# Tuning a minibinder against a Mycoplasma Sua5 family protein

The target is a Sua5/YciO/YrdC/YwlC family protein from an unclassified Mycoplasma, and its sequence may represent a single domain. The binding site is a largely hydrophobic helix face, flanked by loops that carry polar and acidic residues.

Target sequence: MNNDKYKDIIICSTDTVCGIGGPVNNETLELLYELKHRPKNKKIMILVGSLEQAQSFPQWNQKATDLAKEKWPGGVSVVINNQGFRMPNCPLLQAYLIANGPIYMSSANISGEAVLTLQEVSNVFPQVTNIYDFCTPSGKPSDIYNLDTGEVIIRNK

Starting minibinder, 91 residues: MTSSQEFLQEYKKVMAMAIKKVKKGKFSEEEMEYFVDLPDFLEAELKKTGDPELVKREKKEAEEVLNFLEKLFEKVKKKLEKLGIKPGENN

In silico complex, binder last:
């Protein structure tokens, strides 16, 4: 149970669903792929607390900024240059992201099943000791605006 | 430990992280604005406990910490401006 390997991995609530994540680096990605058994060709969303944080990423551009000014904070993910970004509508999580830095975040939803509570997610990943309760999730996934393809996927129904 | 006690602990941890990052000059003016309303959000969450003395005490402390953070931000901003650097430029 005491495993320093996962010391920077977190489990937290968000404004949409609870999930597992950590700082934006390759070590975090490898641990998340391992923990979730996720195919490495599947990208993981980046949560940002401010527009300035999103703008610091090389994938980001002015089209993404214009959309984010209209839609963020909230349940809208912006995909640009094959990377998803979202500014959650969850004030303490936003403050955390500004203070700590942006994070990778992978939702803990089981397809076709009830949304997991924060405690249920922590039970799935007992290796992770950093557990944050930032806000009450809505239980609905974000809409996706893919600026690479022009596709919009509405999931907030 | 109750969920409101956990929220309060997370709030205080986040504010401590923010102070450290502001000291390094890594907050922008726009990022500072996201913190202005945080004591109000803390108050709303703590009201769920039904303990008005806890709410009053902790909101007052949160407002004092925010005031400290804002003063620290202005101090660091002035220092950076003398060097030709905007706060948050290397964020």
């Amino acid at each position: 149970m005491n495993n320093d390997k996962y010391k920077d991995i977190i489990i937290c609530s968000t404004d949409t669903v609870c999930g597992i994540g950590g700082p934006v680096n390759n070590e975090t990605l490898e641990l998340l792929y391992e923990l979730k058994h996720r195919p490495k060709n599947k990208k993981i969303m980046i949560l940002v607390g401010s527009l300035e944080q999103a703008q610091s990423f090389p994938q980001w551009n002015q089209k993404a900024t214009d959309l984010a000014k209209e839609k963020w904070p909230g349940g809208v993910s912006v995909v640009i240059n094959n990377q998803g970004f979202r500014m959650p509508n969850c004030p303490l999580l936003q403050a955390y992201l500004i203070a700590n830095g942006p994070i990778y975040m992978s939702s803990a939803n089981i397809s076709g099943e009830a949304v997991l509570t924060l405690q249920e997610v922590s039970n799935v990943f007992p290796q992770v000791t950093n557990i944050y309760d930032f806000c009450t999730p809505s239980g609905k996934p974000s809409d996706i605006y893919n600026l690479d393809t022009g596709e919009v996927i509405i999931r907030n129904k | 430990m109750t969920s409101s006690q956990e929220f309060l602990q997370e709030y205080k941890k986040v504010m401590a992280m923010a102070i450290k990052k502001v000291k390094k000059g890594k907050f922008s003016e726009e990022e500072m604005e996201y913190f202005v309303d945080l004591p109000d959000f803390l108050e709303a969450e703590l009201k769920k406990t039904g303990d008005p003395e806890l709410v009053k005490r902790e909101k007052k402390e949160a407002e004092e910490v925010l005031n400290f953070l804002e003063k620290l931000f202005e101090k660091v901003k002035k220092k950076l401006e003398k060097l030709g650097i905007k706060p948050g430029e290397n964020n």

The binder lays its first two helices against the target helix spanning P91 to N100. Helix 1 also reaches the target loop around Y132, while helix 2 approaches the loop around S50. Each variant mutates the working design, meaning the best binder so far. All structures and binding outcomes here are computed predictions, not assay results.

## 1. F7→I and V14→E

Q: Should I worry that F7→I with V14→E might wreck binding?

A: Yes, binding is predicted to be far worse. In helix 1, F7 rests on target L92, and V14 nestles against target L92, A95 and Y96. The variant cannot be placed reliably on the target. Burying a charged glutamate in that hydrophobic patch is a likely cause, though losing the ring at position 7 may contribute.

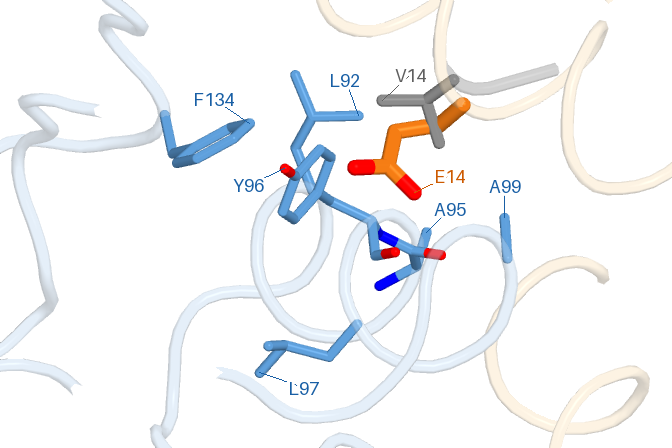
V14→E overlaid on the earlier pose, with the old side chain gray, the new one orange, and target residues including L92, A95 and Y96 blue. Each close-up shows one of several predicted models, with close polar atoms joined by dashes; some don't hold up in repeat predictions, and the text doesn't count them.

## 2. Y34→D

Q: Is binding to the target worse or better with Y34→D?

A: Far worse, by prediction. Y34 extends from helix 2 to target S50 and I98, and with aspartate there, no dependable binding arrangement emerges. The short, acidic side chain probably cannot cover I98, and it adds negative charge to a region where binder E30 and E31 already sit near target E52.

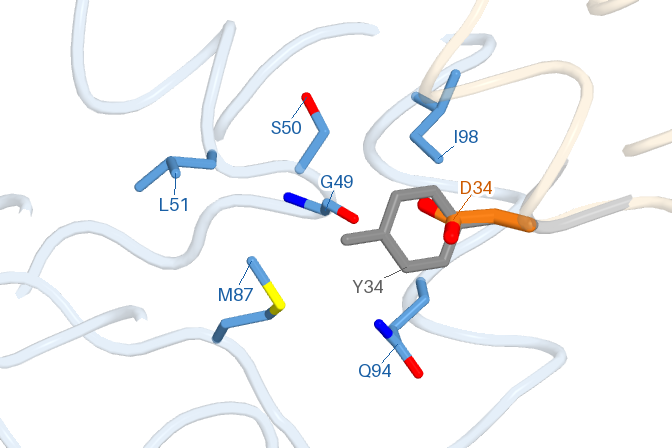
Y34→D overlaid on the earlier pose, near target S50, Q94 and I98.

## 3. F35→D and N91→Q

Q: Would the variant with F35→D and N91→Q bind better or worse than the working design?

A: It is expected to bind much worse. F35, in helix 2, covers target A95 and I98, whereas the binder's terminal N91 only grazes target S56. How the variant would sit is uncertain. The mutations are not separated, but replacing a hydrophobic ring with a charge against the target helix seems the more damaging one.

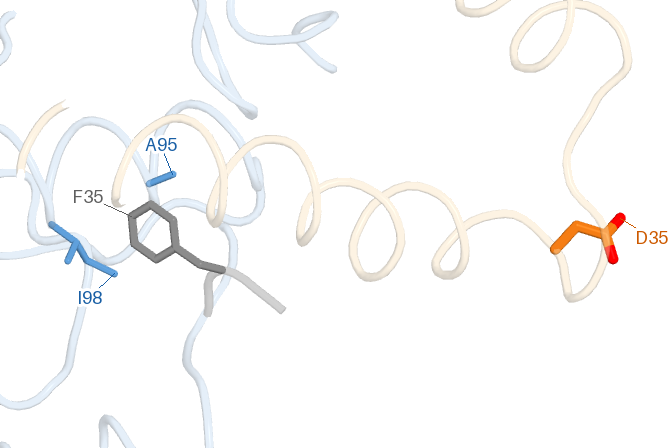
F35→D overlaid on the earlier pose, beside target A95 and I98.

## 4. E6→R

Q: Does E6→R strengthen or weaken the complex with the target?

A: It strengthens the modelled complex. E6, early in helix 1, has no lasting contact with the target, but arginine reaches target D133. Binder F7 also gains contact with target F134. A long, positive side chain plausibly suits this acidic spot better than a negative one. E6→R joins the working design.

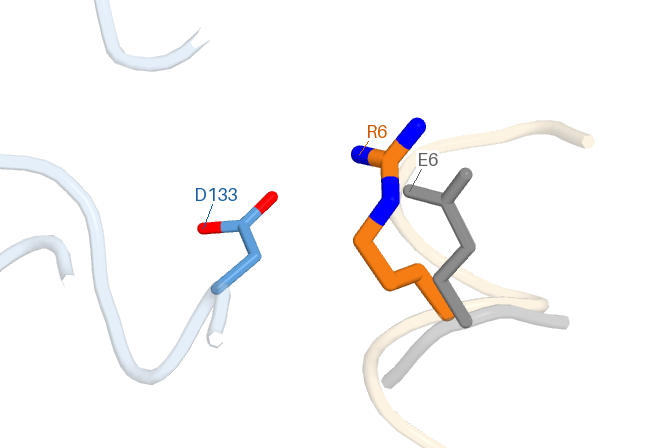
E6→R beside target D133.

## 5. S3→N and E30→M

Q: Do S3→N and E30→M make a better binder, a worse one or an equivalent one?

A: A worse binder, as computed. Position 3 in helix 1 only brushes target D133 with either side chain. In helix 2, methionine keeps the contact that E30 makes with target E52 and removes a pairing of like charges. That sounds helpful, so the contacts do not explain the decline.

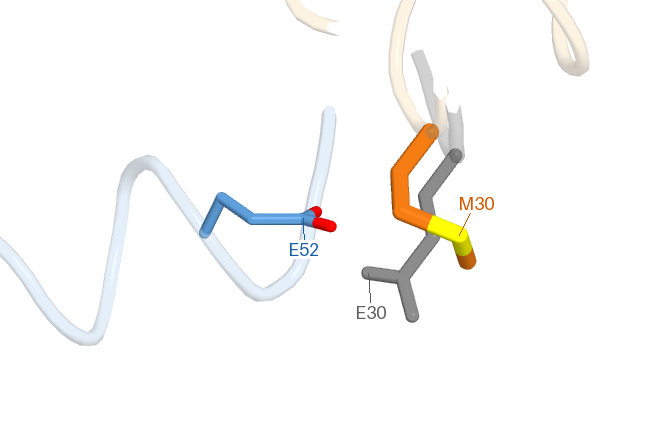
E30→M beside target E52.

## 6. K21→I and Y34→K

Q: I'm worried that K21→I with Y34→K might ruin binding. Should I be?

A: Yes, predicted binding falls sharply. K21, in helix 1, hydrogen-bonds to the backbone of target I98 and leans on A99, while binder Y34 touches target S50 and I98. The variant has no trustworthy placement. Isoleucine's side chain cannot make that hydrogen bond, which may matter, but this pairing cannot show what either mutation does alone.

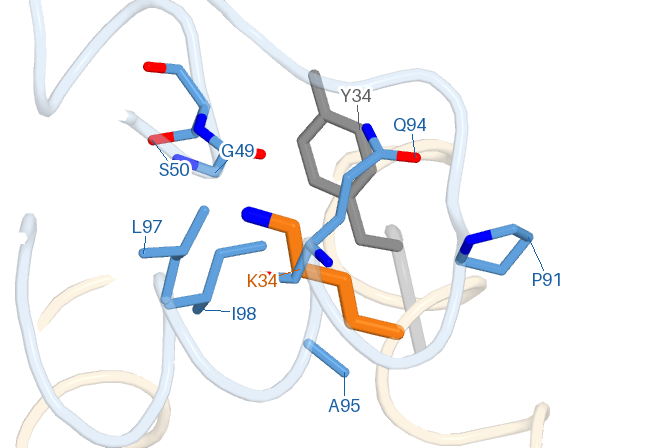
Y34→K overlaid on the earlier pose, near target G49, S50, Q94 and I98.

## 7. F27→R

Q: Is binding worse or better with F27→R?

A: Much worse, according to the prediction. F27 sits in the loop between the binder's first two helices and rests against target I98. With arginine, no convincing complex emerges. The ring probably shelters this hydrophobic end of the target helix, a job poorly suited to a charged group that prefers water.

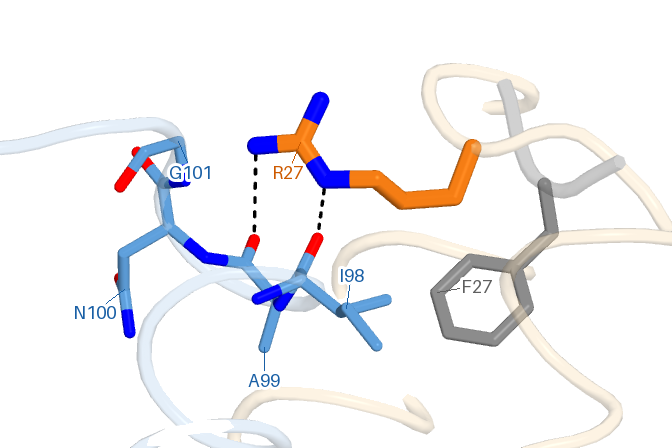
F27→R near target I98, A99 and N100.

## 8. Y34→F

Q: Would the Y34→F variant bind better or worse than the working design?

A: It is predicted to bind better. Tyrosine contacts target S50 and I98, whereas phenylalanine lies along the target helix against P91, Q94, A95 and I98. Removing the hydroxyl may let the ring settle onto this less polar surface. Elsewhere, binder F27 gains target A99 and binder S28 gains target E52, although binder F7 loses target F134. The working design now carries E6→R and Y34→F.

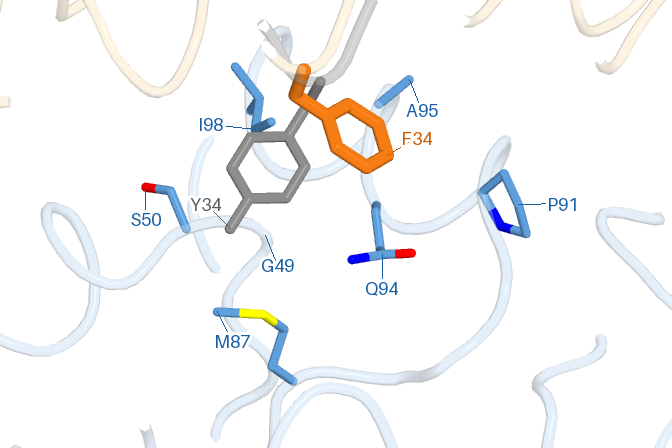
Y34→F among target S50, P91, Q94, A95 and I98.

## 9. K21→R

Q: Does K21→R strengthen or weaken the complex?

A: Neither, as modelled. Arginine keeps both the hydrogen bond to the backbone of target I98 and the contact with A99. Either long, positive hydrogen-bond donor appears able to serve this part of helix 1. The working design keeps K21.

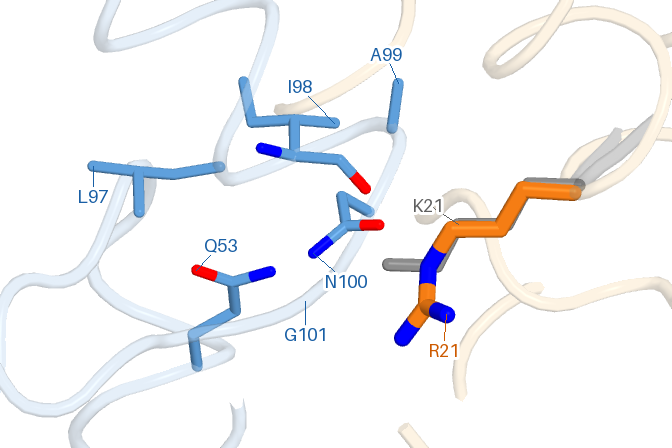
K21→R near target I98, A99 and N100.

## 10. E10→W and V14→L

Q: How do E10→W and V14→L rate together: better, worse or equivalent?

A: They give a far worse predicted binder. In helix 1, E10 lies against target Y132, and V14 fits against target L92, A95 and Y96. Both replacements are larger, and the variant finds no reliable seat. Extra bulk may hold the helix away from the target, though either mutation could be responsible.

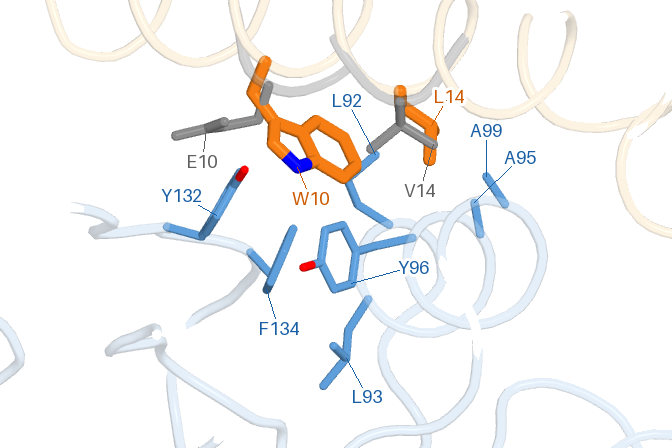
E10→W and V14→L overlaid on the earlier pose, near target L92, A95, Y96 and Y132.

## 11. F27→M and E31→L

Q: Is there reason to fear that F27→M with E31→L harms binding?

A: Yes, binding is expected to worsen. In the binder's loop, methionine retains target I98 but gives up A99. In helix 2, leucine also retains I98 but loses the hydrogen bond from E31 to target S50. Binder K21 loses its backbone hydrogen bond too, and binder S28 and E30 part from target E52. Together, these losses seem to outweigh any relief from removing a negative charge near E52.

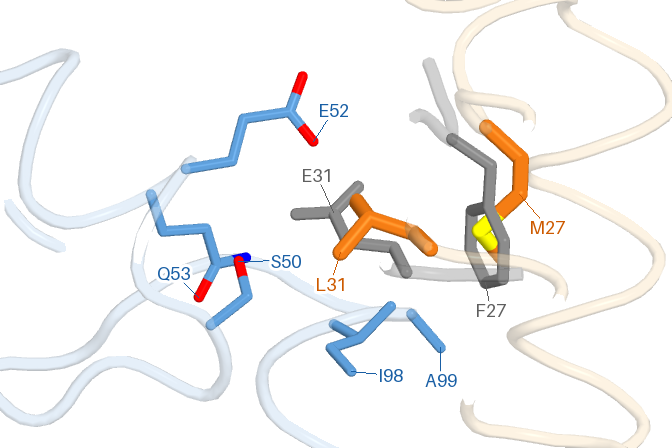
F27→M and E31→L near target S50, E52, I98 and A99.

## 12. E10→S and F34→K

Q: Is binding worse or better with E10→S and F34→K?

A: Far better, by prediction. In helix 1, serine keeps the contact with target Y132, adds F134 and hydrogen-bonds to the backbone of D133. Its small size may let the helix draw closer: binder R6 gains target I131, and binder F7 gains target D133 and F134.

In helix 2, lysine gives up target P91 and A95, but lies against S50 and I98 and hydrogen-bonds to Q94 and the backbone of G49. Its hydrocarbon stem can cover nonpolar surface while its tip reaches polar partners.

The costs include binder R6's salt bridge to target D133, binder E31's hydrogen bond to target S50, and binder S28's contact with target E52. Neither mutation can claim the gain alone, and both enter the working design. K34 also appears in variant 6, so its company evidently matters.

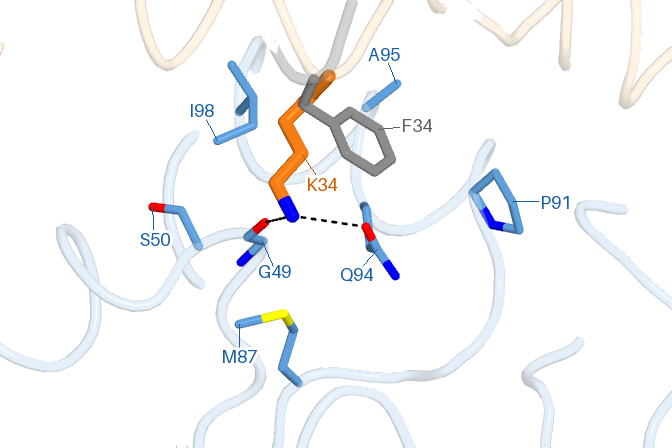
F34→K among target G49, S50, Q94 and I98.

## 13. F35→L

Q: Would the F35→L variant bind better or worse than the working design?

A: Neither, as predicted binding is about the same. Leucine in helix 2 keeps target A95 but no longer reaches I98, and binder K34 loses its hydrogen bond to target Q94. Set beside variant 3, this suggests that hydrophobic character matters more here than the ring itself. F35 stays.

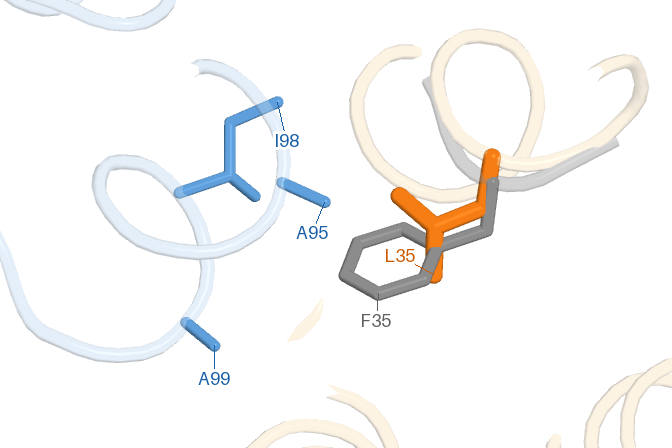
F35→L beside target A95, I98 and A99.

## 14. F73→Y

Q: Does F73→Y make the complex stronger or weaker?

A: Its computed strength is essentially unchanged. Position 73 lies in helix 3, and neither ring makes sustained contact with the target, so the added hydroxyl presumably has little influence on the interface. The working design retains F73.

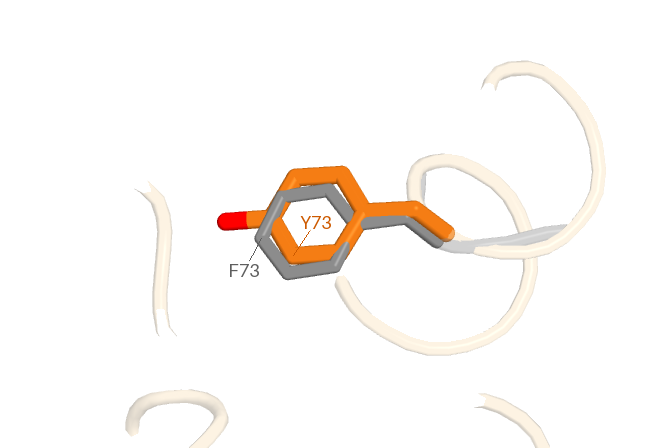
F73→Y, with no target residue close enough to be drawn.

## 15. F41→I

Q: Does F41→I give a better, worse or equivalent binder?

A: An equivalent one, as modelled. F41, in helix 2, touches target P91 and L92, while isoleucine reaches only P91. Binder F7, K34 and L38 also lose contact with target D133, S50 and A95, respectively. The interface seems to absorb these changes, and F41 remains.

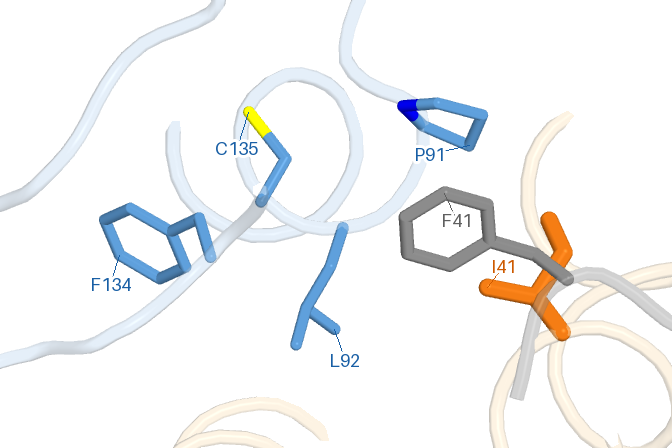
F41→I near target P91, L92 and F134.

## 16. F41→V

Q: Should I worry that F41→V might wreck binding?

A: No, it seems to leave predicted binding alone. Valine likewise keeps target P91 and drops L92. Binder S3 gains a hydrogen bond to target D133, while binder F7 and S10 lose their packing against target D133 and F134, respectively. A smaller hydrophobic side chain apparently suffices at this edge, but brings no advantage, so F41 is kept.

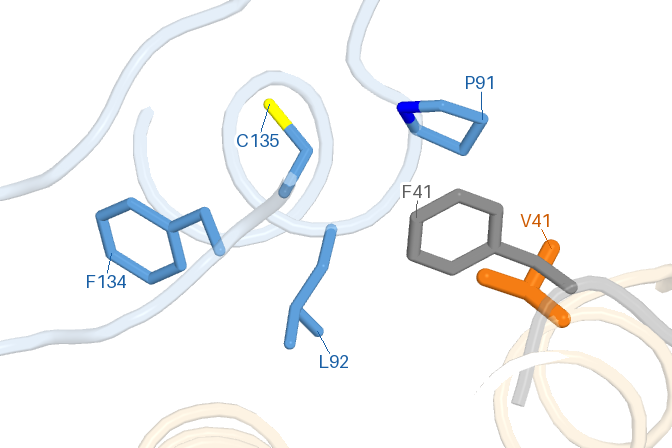
F41→V near target P91, L92 and F134.

## The final design

The best design is variant 12, predicted to bind far better than the start. It differs from the starting sequence by E6→R, E10→S and Y34→K, the last by way of phenylalanine.

Final sequence: MTSSQRFLQSYKKVMAMAIKKVKKGKFSEEEMEKFVDLPDFLEAELKKTGDPELVKREKKEAEEVLNFLEKLFEKVKKKLEKLGIKPGENN

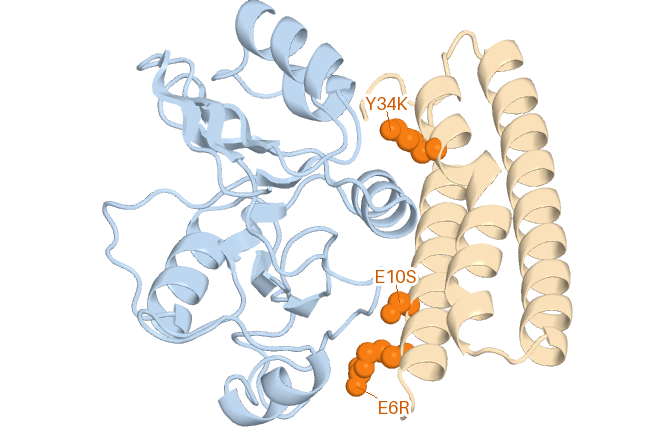
The final complex, with the target pale blue, the binder pale orange and side chains that differ from the start as orange spheres.

## What this target wants

The predictions favor a hydrophobic center, with binder F7, Y11, V14, M17, F27, F35, L38 and F41 covering the target helix. Position 35 tolerates leucine, and position 41 accepts isoleucine or valine. Valine at 14 and phenylalanine at 27 look worth preserving, since every variant that changes them fares worse, although only F27→R is tested alone.

Around that center, the predictions favor side chains that hydrogen-bond to the target's backbone: arginine at binder position 6, serine at 10, lysine or arginine at 21, and lysine at 34. Position 34 seems to need enough length to cover target I98. Phenylalanine outperforms tyrosine there, and lysine paired with S10 does best.

The predictions argue against aspartate at binder position 34 and arginine at 27. Less directly, the paired mutations caution against acidic residues at 14 or 35, added bulk at 10 and 14, and removing the hydrogen-bond donor at 21.